Student: The target is orotidine 5'-phosphate decarboxylase, with this sequence: MMSKMPIIKRKKSIIPSCDVATLGRLRELVDQTHSVEGIGAYKVGFGLVIPYGMKKVVETIRKITDHPIIYDHQKAATDIPDTGAKFMKACKDSGCSAVILFPEAGPATEEAWINAAKKEKINAIIGGEMTHKGFLESDKGFLKDDMPKRAYTIAANLGIKDFVVPGNKPEKITEYKSMLEAMNVKPALYSPGLITQGGSITEGAKAAGSNWHAIIGRAIYQAKDINKAAKQLVKEIRNI

The starting minibinder is: NKELERRVDEAYSKVMKKLKVLEKARKRLKKLEDDSDSSDDEIAEARRAVSKTKKKAQKAIKKWKAAWSERDKARAAAS

Here is the predicted structure of the unmutated complex.
Amino acid sequence: MMSKMPIIKRKKSIIPSCDVATLGRLRELVDQTHSVEGIGAYKVGFGLVIPYGMKKVVETIRKITDHPIIYDHQKAATDIPDTGAKFMKACKDSGCSAVILFPEAGPATEEAWINAAKKEKINAIIGGEMTHKGFLESDKGFLKDDMPKRAYTIAANLGIKDFVVPGNKPEKITEYKSMLEAMNVKPALYSPGLITQGGSITEGAKAAGSNWHAIIGRAIYQAKDINKAAKQLVKEIRNI
Amino acid sequence: NKELERRVDEAYSKVMKKLKVLEKARKRLKKLEDDSDSSDDEIAEARRAVSKTKKKAQKAIKKWKAAWSERDKARAAAS
Repeated sequence: MMSKMPIIKRKKSIIPSCDVATLGRLRELVDQTHSVEGIGAYKVGFGLVIPYGMKKVVETIRKITDHPIIYDHQKAATDIPDTGAKFMKACKDSGCSAVILFPEAGPATEEAWINAAKKEKINAIIGGEMTHKGFLESDKGFLKDDMPKRAYTIAANLGIKDFVVPGNKPEKITEYKSMLEAMNVKPALYSPGLITQGGSITEGAKAAGSNWHAIIGRAIYQAKDINKAAKQLVKEIRNI
Repeated sequence: NKELERRVDEAYSKVMKKLKVLEKARKRLKKLEDDSDSSDDEIAEARRAVSKTKKKAQKAIKKWKAAWSERDKARAAAS
């Protein structure tokens, strides 16, 4: 049986998106939020990892909390199949808990990168549809409209239970959840695109159901009082 | 090997077809549920359509998973 522990223990959580410029700001953000009941993980991006290295970023967070650390390169799985092994080893060796993949390079890359994650025993969270305008062909993007469904269904068949879905598109969240449930997957859903990108936490939570993690950036790290902002967001997601 | 890949691709094409029909049925149900003028009979019929198309999608998914598994076994034997 392939029953794995979930990446995030609680079913509903807030994930601060740590898109700050320095390790000092990162430490401040984590200090102010890690003890707030309802924070599930920290998401870090290339803005910290490129200048400081992933190992240093992870160490900064680990000195404060054991919460999961999710690396979102946002270009992960847009390369050829063979590079997946190097990517996953680098992420694992640097101590991150999970990686987000948007496998826009196609099904061969997606399969290879998911299998590489399995081999390194690092969790993968699979994205398909992004939050911005101009992503899919029907919205004048480069990708066919069925690309997210293809990415999610292949990932589900490979045993993935964790998926990124766009928080500003609640009808799409419902659609993708319904599709995954038809495949006998009870997904954990992770949603960016909330608040500052126009997505409603209430509408996102209703669409995603009880196993949902809201990825929130500027509303937390640019808040006048980071701790209060985090507490308020946790209370909001809890009341839905 | 090429035949096994073709079978996976064909089975998957059918999965995507059935999922598209399910999506249409689910959107119709949502529209009726949101419309205060919808009758109980209309909503009940739309719910049955969602259930029926879900079962058809699940059948196609099972066939696709079987084709995928057979291809994986062949790949493992060849490596």

Tutor: None of these binders has been made or tested, so all structures and binding effects are predictions.

Student: What does Glu23Lys do in the binder's first helix?

Tutor: Glu23 lies against the target's Glu175, which is also negative. With lysine, predicted binding is weaker, and the starting design remains the baseline. The variant cannot be placed reliably on the target. Possibly the nearby target Lys149 repels a positive side chain, outweighing any attraction to Glu175.

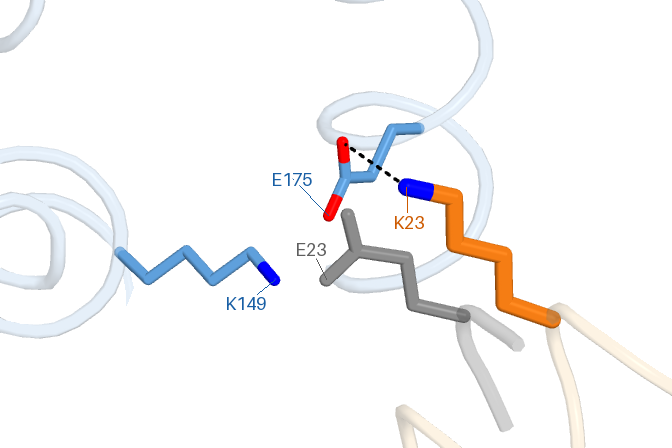
Glu23Lys beside target Lys149 and Glu175, with the old side chain gray, the new one orange and target residues blue. Dashes in these pictures mark polar contacts in a single prediction; only those that persist from model to model count as bonds in the text.

Student: What about Leu19Tyr, one turn earlier?

Tutor: Leu19 rests on target Met179. Predicted affinity rises sharply, and this variant becomes the baseline. Tyr19 keeps that contact, reaches target Lys149 and takes over a hydrogen bond to target Thr153 from binder Tyr12. Among other shifts, binder Asp9 gains a salt bridge to target Arg150. The ring probably fills space that leucine leaves open.

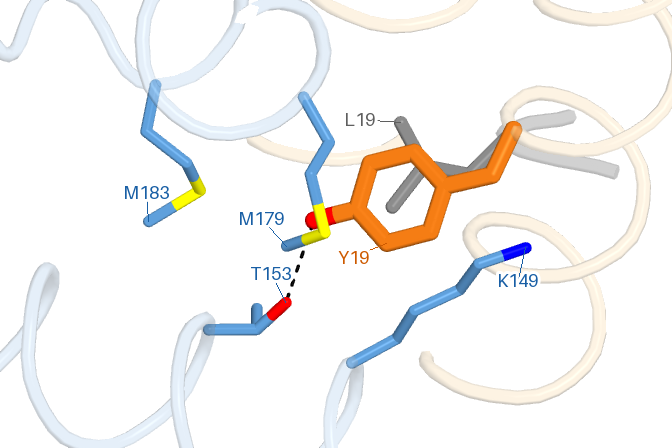
Leu19Tyr among target Lys149, Thr153, Met179 and Met183.

Student: How do Gln58Ser, Lys65Asn and Trp68Tyr fare in the second helix?

Tutor: Gln58 touches target Ala182, Lys65 meets target Asn157, and Trp68 covers target Glu111 and Ile154. This is a much poorer predicted binder, so the baseline stays. No dependable pose emerges. Each side chain shrinks, which may cost buried surface, but no single swap can be blamed.

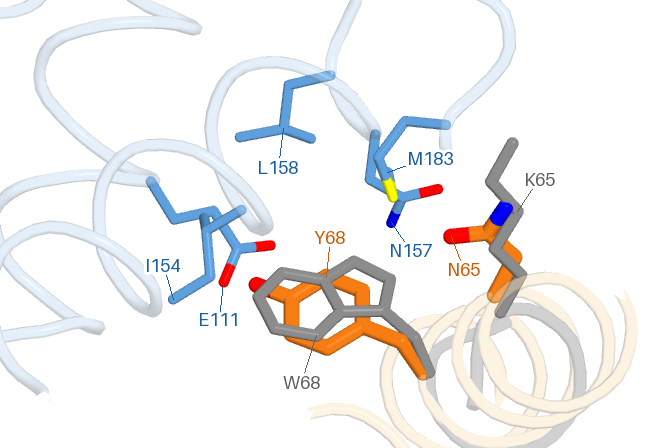
Trp68Tyr and Lys65Asn laid onto the earlier pose, near target Glu111, Ile154, Asn157 and Leu158.

Student: And Met16Tyr with Trp64Asn and Trp68Lys?

Tutor: Met16 contacts target Asp146 and Lys149, while the tryptophans together span target Glu111, Thr153, Ile154 and Asn157. The variant scores below the baseline and is dropped. The binder sits differently: Tyr16 also reaches target Arg150, Thr153 and Met179, but Asn64 and Lys68 only graze the surface. Losing the broad tryptophan rings may hurt, though Tyr16 could share the responsibility.

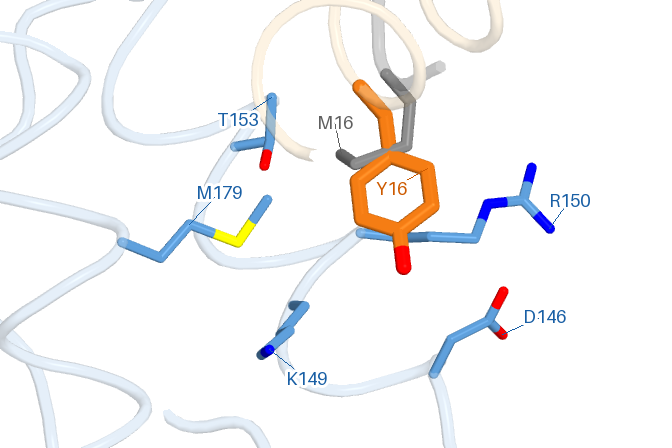
Met16Tyr with the old binder laid onto the new pose, beside target Asp146, Lys149, Arg150, Thr153 and Met179.

Student: What happens with Asp9Ala, Arg26Asp and Ile61Met?

Tutor: Asp9 pairs with target Arg150, Arg26 leans on target Thr174 and Ser178, and Ile61 sits against target Ala182 and Met183. Predicted affinity falls steeply, and the swaps are discarded. The pose is too uncertain to read. Candidate causes are the removed salt bridge, a new acid near target Glu175 and altered nonpolar packing.

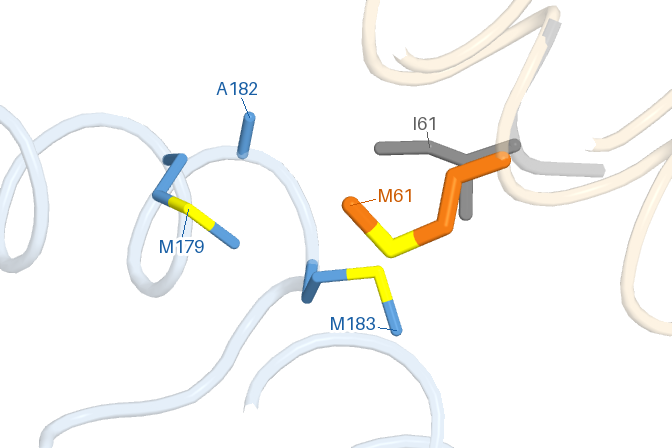
Ile61Met laid onto the earlier pose, near target Met179, Ala182 and Met183.

Student: What of Tyr12Leu, Ser13Asp and Glu23Asp?

Tutor: Tyr12 touches target Arg150 and Thr153 and hydrogen bonds to that arginine's backbone. Ser13 has no steady partner, and Glu23 adjoins target Glu175. Predicted binding is stronger, so all three swaps enter the baseline. Leu12 extends the packing to target Ile154, Asp13 replaces binder Asp9 as the partner of target Arg150, and Asp23 forms a salt bridge with target Lys149 despite remaining near Glu175. Better placed acids and a snugger fit are both plausible reasons.

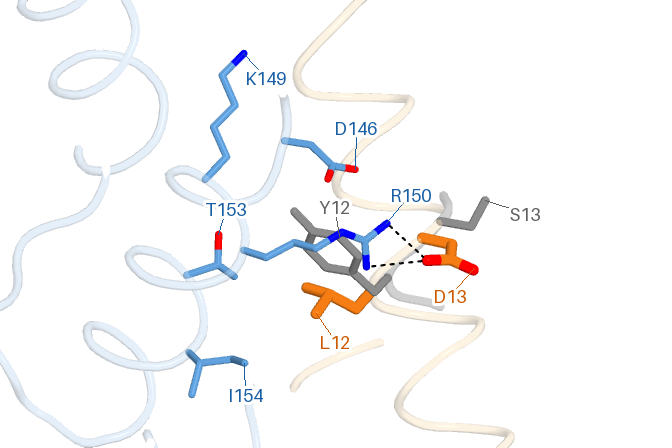
Tyr12Leu and Ser13Asp beside target Asp146, Lys149, Arg150, Thr153 and Ile154.

Student: What does Tyr19Phe do?

Tutor: Tyr19 lies on target Lys149 and Met179, with a hydrogen bond to target Thr153. Predicted affinity is about the same, and the baseline keeps tyrosine. Phe19 preserves the packing without the bond, suggesting that the ring matters more than its hydroxyl.

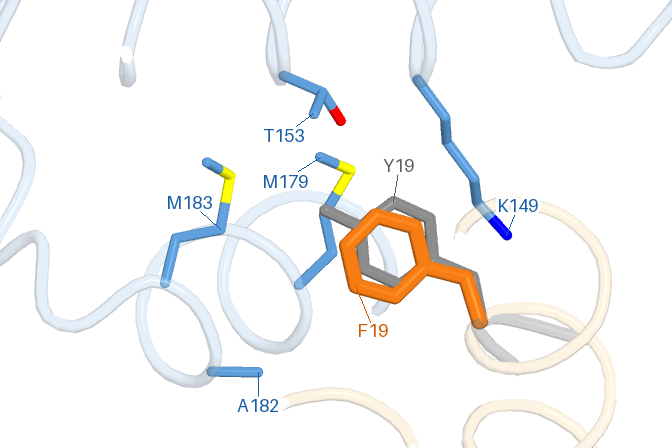
Tyr19Phe among target Lys149, Thr153, Met179, Ala182 and Met183.

Student: Suppose Tyr19Phe comes with Lys27Arg and Glu33Gln?

Tutor: Tyr19 has the contacts just described, Lys27 brushes target Glu175, and Glu33 makes no lasting contact. The variant scores level with the baseline and is not adopted. Phe19 packs as before, Gln33 stays free, and Arg27 forms a salt bridge with Glu175. That pair brings no evident benefit, perhaps because water competes for surface charges.

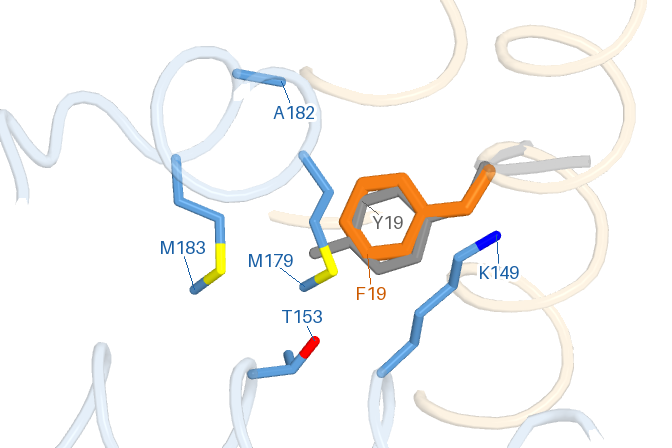
Tyr19Phe with target Lys149, Thr153 and Met179 nearby.

Student: How about Leu22Ile, Asp23Phe and Gln58Met?

Tutor: Leu22 skims target Ser178 and Ala182, Asp23 pairs with target Lys149, and Gln58 hydrogen bonds to the backbone of Ala182. This is a poorer predicted binder, so the baseline holds. Ile22 remains marginal, Phe23 lies against target Lys149 and Glu175, and Met58 still touches Ala182. Packing alone may not repay the lost salt bridge and hydrogen bond.

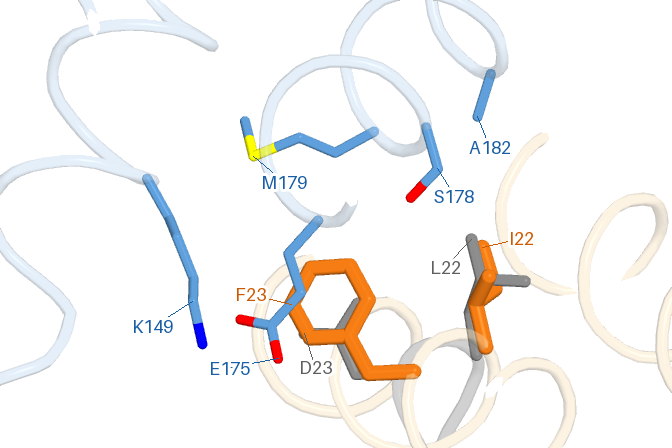
Asp23Phe and Leu22Ile near target Lys149, Glu175, Ser178 and Ala182.

Student: What follows from Arg26Phe, Lys54Ile and Arg71Pro?

Tutor: Arg26 runs along target Thr174, Glu175 and Ser178, Lys54 touches target Ala182, and Arg71 makes a salt bridge with target Glu111. Predicted affinity falls, and the variant is set aside. Phe26 retains only Ser178, while Ile54 and Pro71 have no steady partners. These losses could explain it, and proline may also distort the second helix.

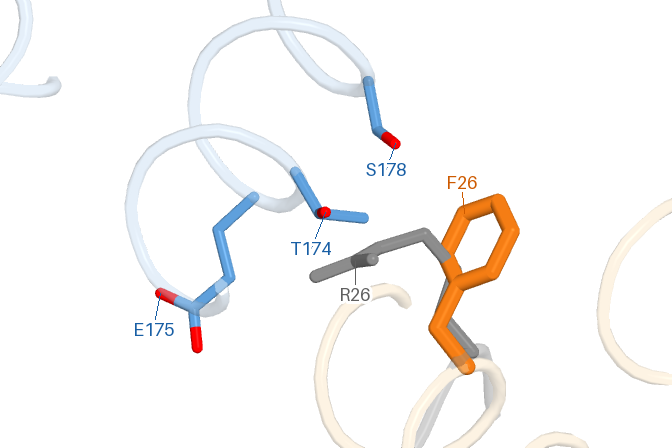
Arg26Phe beside target Thr174, Glu175 and Ser178.

Student: And Lys55Arg alone?

Tutor: Lys55, in the second helix, has no regular contact with the target. Predicted binding is essentially unchanged, and the baseline stays. Arg55 finds no partner either, so keeping the same charge here probably leaves the interface undisturbed.

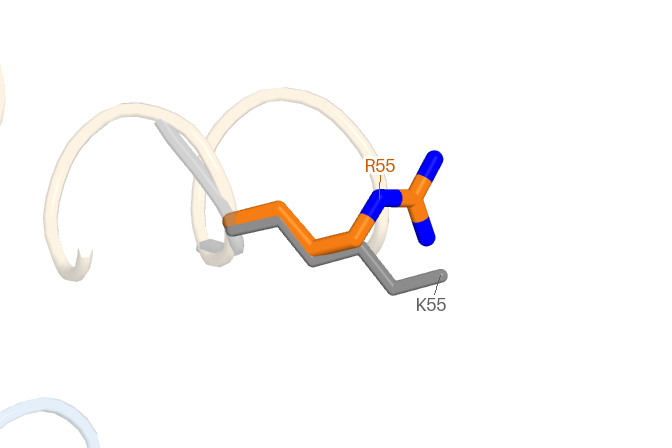
Lys55Arg, with no target residue close enough to draw.

Student: What do Leu12Ile, Met16Ala and Asp23Leu do together?

Tutor: Leu12 contacts target Arg150, Thr153 and Ile154, Met16 stretches over target Asp146, Lys149 and Arg150, and Asp23 pairs with Lys149. The variant scores far below the baseline and is dropped. It has no trustworthy pose, so the causes are guesses: alanine lacks methionine's reach, leucine cannot form a salt bridge, and isoleucine branches closer to the backbone.

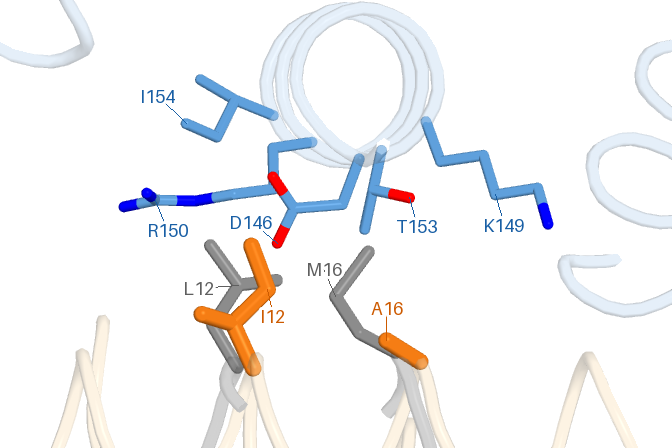
Leu12Ile and Met16Ala near target Asp146, Lys149, Arg150, Thr153 and Ile154.

Student: How does Tyr19Phe fare with Leu22Phe and Arg47Gln?

Tutor: Tyr19 meets target Lys149, Thr153 and Met179, Leu22 just reaches target Ser178 and Ala182, and Arg47 has no steady contact. This is a better predicted binder and becomes the baseline. Phe19 now nestles against target Met179 and Met183, Phe22 rests on Ser178, and Gln47 stays free. Binder Lys27 also gains a salt bridge to target Glu175. Since Tyr19Phe alone is neutral, fuller packing at position 22 may contribute, but no variant isolates it.

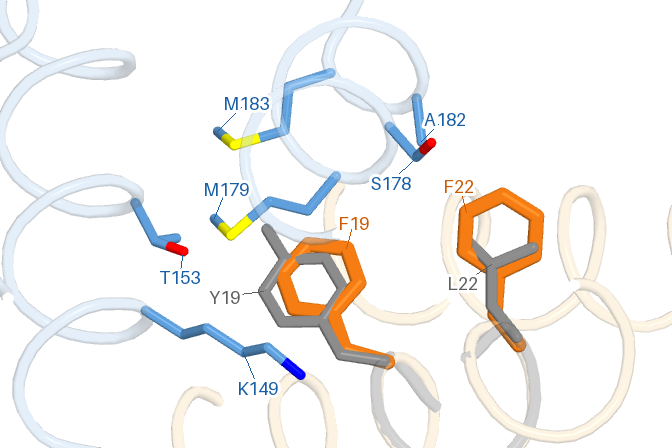
Tyr19Phe and Leu22Phe among target Lys149, Thr153, Ser178, Met179, Ala182 and Met183.

Student: What about Asp23Arg, Gln58Phe and Lys65Leu?

Tutor: Asp23 pairs with target Lys149, Gln58 bonds to the backbone of target Ala182, and Lys65 lies against target Asn157. Predicted binding is much weaker, so nothing carries forward. The binder's placement is unreliable. Arginine may repel Lys149, as suspected for lysine at this position, and Phe58 cannot make glutamine's hydrogen bond, but the effects cannot be separated.

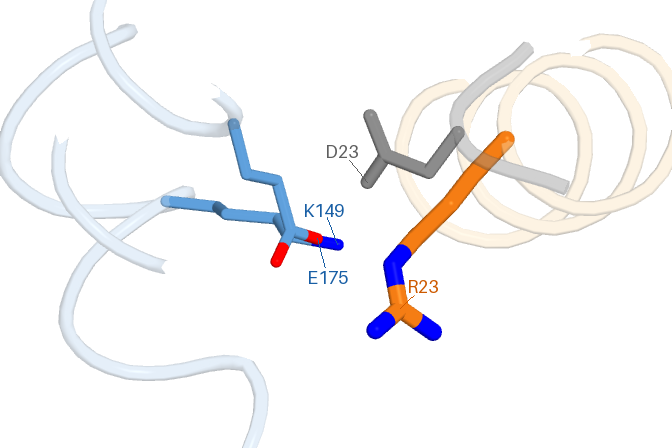
Asp23Arg beside target Lys149 and Glu175.

Student: And Phe22His, Asp23Glu and Arg26Glu?

Tutor: Phe22 and Arg26 both lean on target Ser178, while Asp23 bridges to target Lys149. Predicted affinity falls, leaving the baseline in place. His22 only brushes Ser178, Glu23 keeps the salt bridge, and Glu26 hydrogen bonds to Ser178. Thinner packing or extra negative charge near target Glu175 may outweigh the new bond.

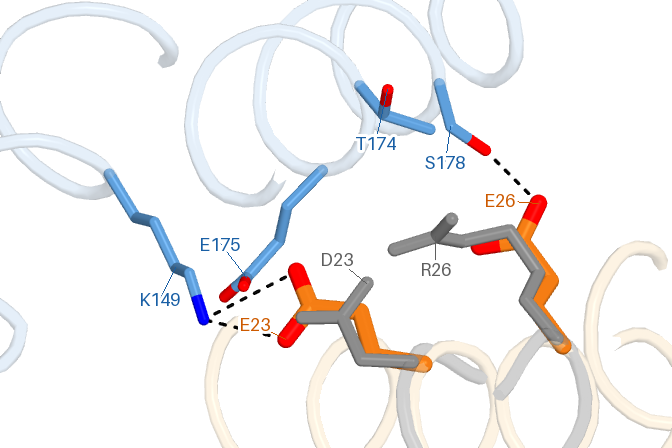
Asp23Glu and Arg26Glu near target Lys149, Thr174, Glu175 and Ser178.

Student: What does Lys65Ala do by itself?

Tutor: Lys65 rests against target Asn157. The variant scores about even with the baseline, which keeps lysine. Ala65 hardly reaches Asn157, so that contact seems to contribute little.

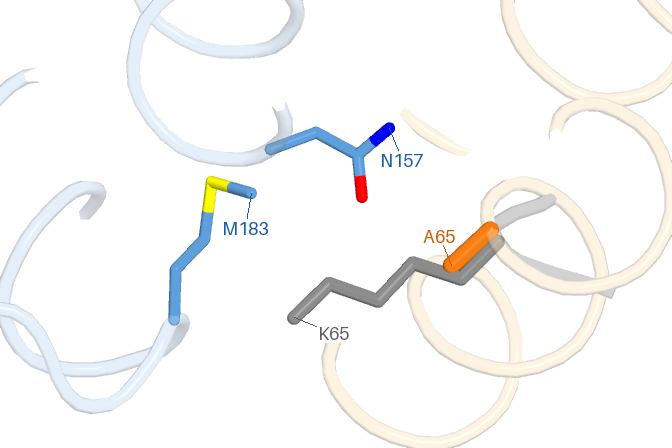
Lys65Ala beside target Asn157 and Met183.

Student: And Met16Tyr by itself?

Tutor: Met16 lies across target Asp146, Lys149 and Arg150. With tyrosine, the design is a far poorer predicted binder, so methionine stays. Tyr16 keeps Asp146 and Lys149 but loses Arg150. A flexible chain may fit here better than a rigid ring, though the contacts hardly explain so large a drop.

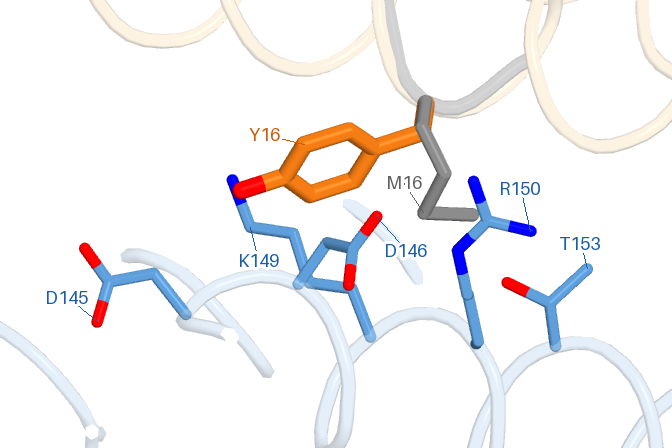
Met16Tyr among target Asp145, Asp146, Lys149, Arg150 and Thr153.

Student: What comes of Lys17Ala, Ala49Val and Asp72Asn?

Tutor: Lys17 and Ala49 have no steady target contacts, and Asp72 sits near the like charge of target Glu111. Predicted affinity holds roughly steady, and the baseline is retained. Ala17 and Val49 remain unengaged, while Asn72 hydrogen bonds to Glu111. The apparent repulsion may therefore cost little.

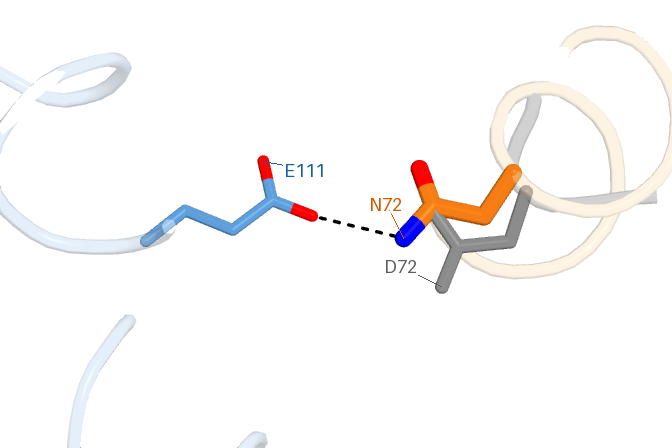
Asp72Asn beside target Glu111.

Student: Which design is best overall?

Tutor: The one carrying Tyr12Leu, Ser13Asp, Leu19Phe (by way of tyrosine), Leu22Phe, Glu23Asp and Arg47Gln. Its predicted binding is far stronger than the starting design's, and its interface is modelled with confidence.

Its sequence is: NKELERRVDEALDKVMKKFKVFDKARKRLKKLEDDSDSSDDEIAEAQRAVSKTKKKAQKAIKKWKAAWSERDKARAAAS

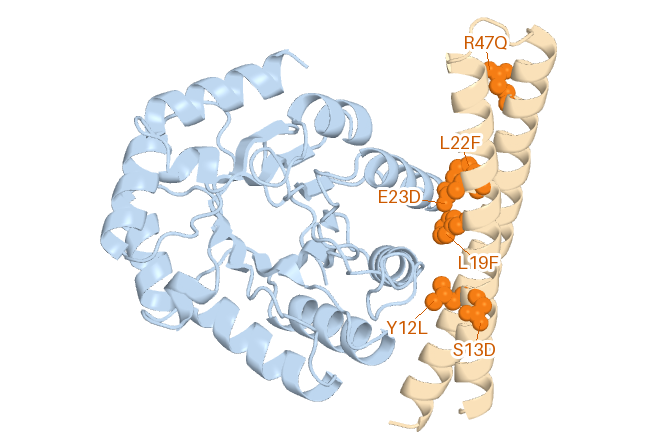
The whole final complex, with the target pale blue, the binder pale orange and side chains that differ from the start as orange spheres.

Student: So what does this target want from a binder?

Tutor: Most clearly, the predictions favor an aromatic ring at binder position 19, against target Met179, with the hydroxyl optional. They also favor methionine over tyrosine at 16, across target Asp146, Lys149 and Arg150. Grouped swaps give less direct support to leucine at 12, phenylalanine at 22, and aspartates at 13 and 23 facing target Arg150 and Lys149.

On the second helix, the favored design keeps Gln58 bonded to the backbone of target Ala182, Ile61 on target Met183, Trp64 and Trp68 around target Ile154, and Arg71 and Arg75 paired with target Glu111, although none is varied alone. Binder positions 17, 33, 49, 55, 65 and 72 appear tolerant of the swaps tried.

The predictions argue against a positive charge at 23, however inviting target Glu175 looks. With less certainty, they also disfavor nonpolar residues there, acids at 26, alanine at 16, smaller replacements for the tryptophans, and proline within the second helix.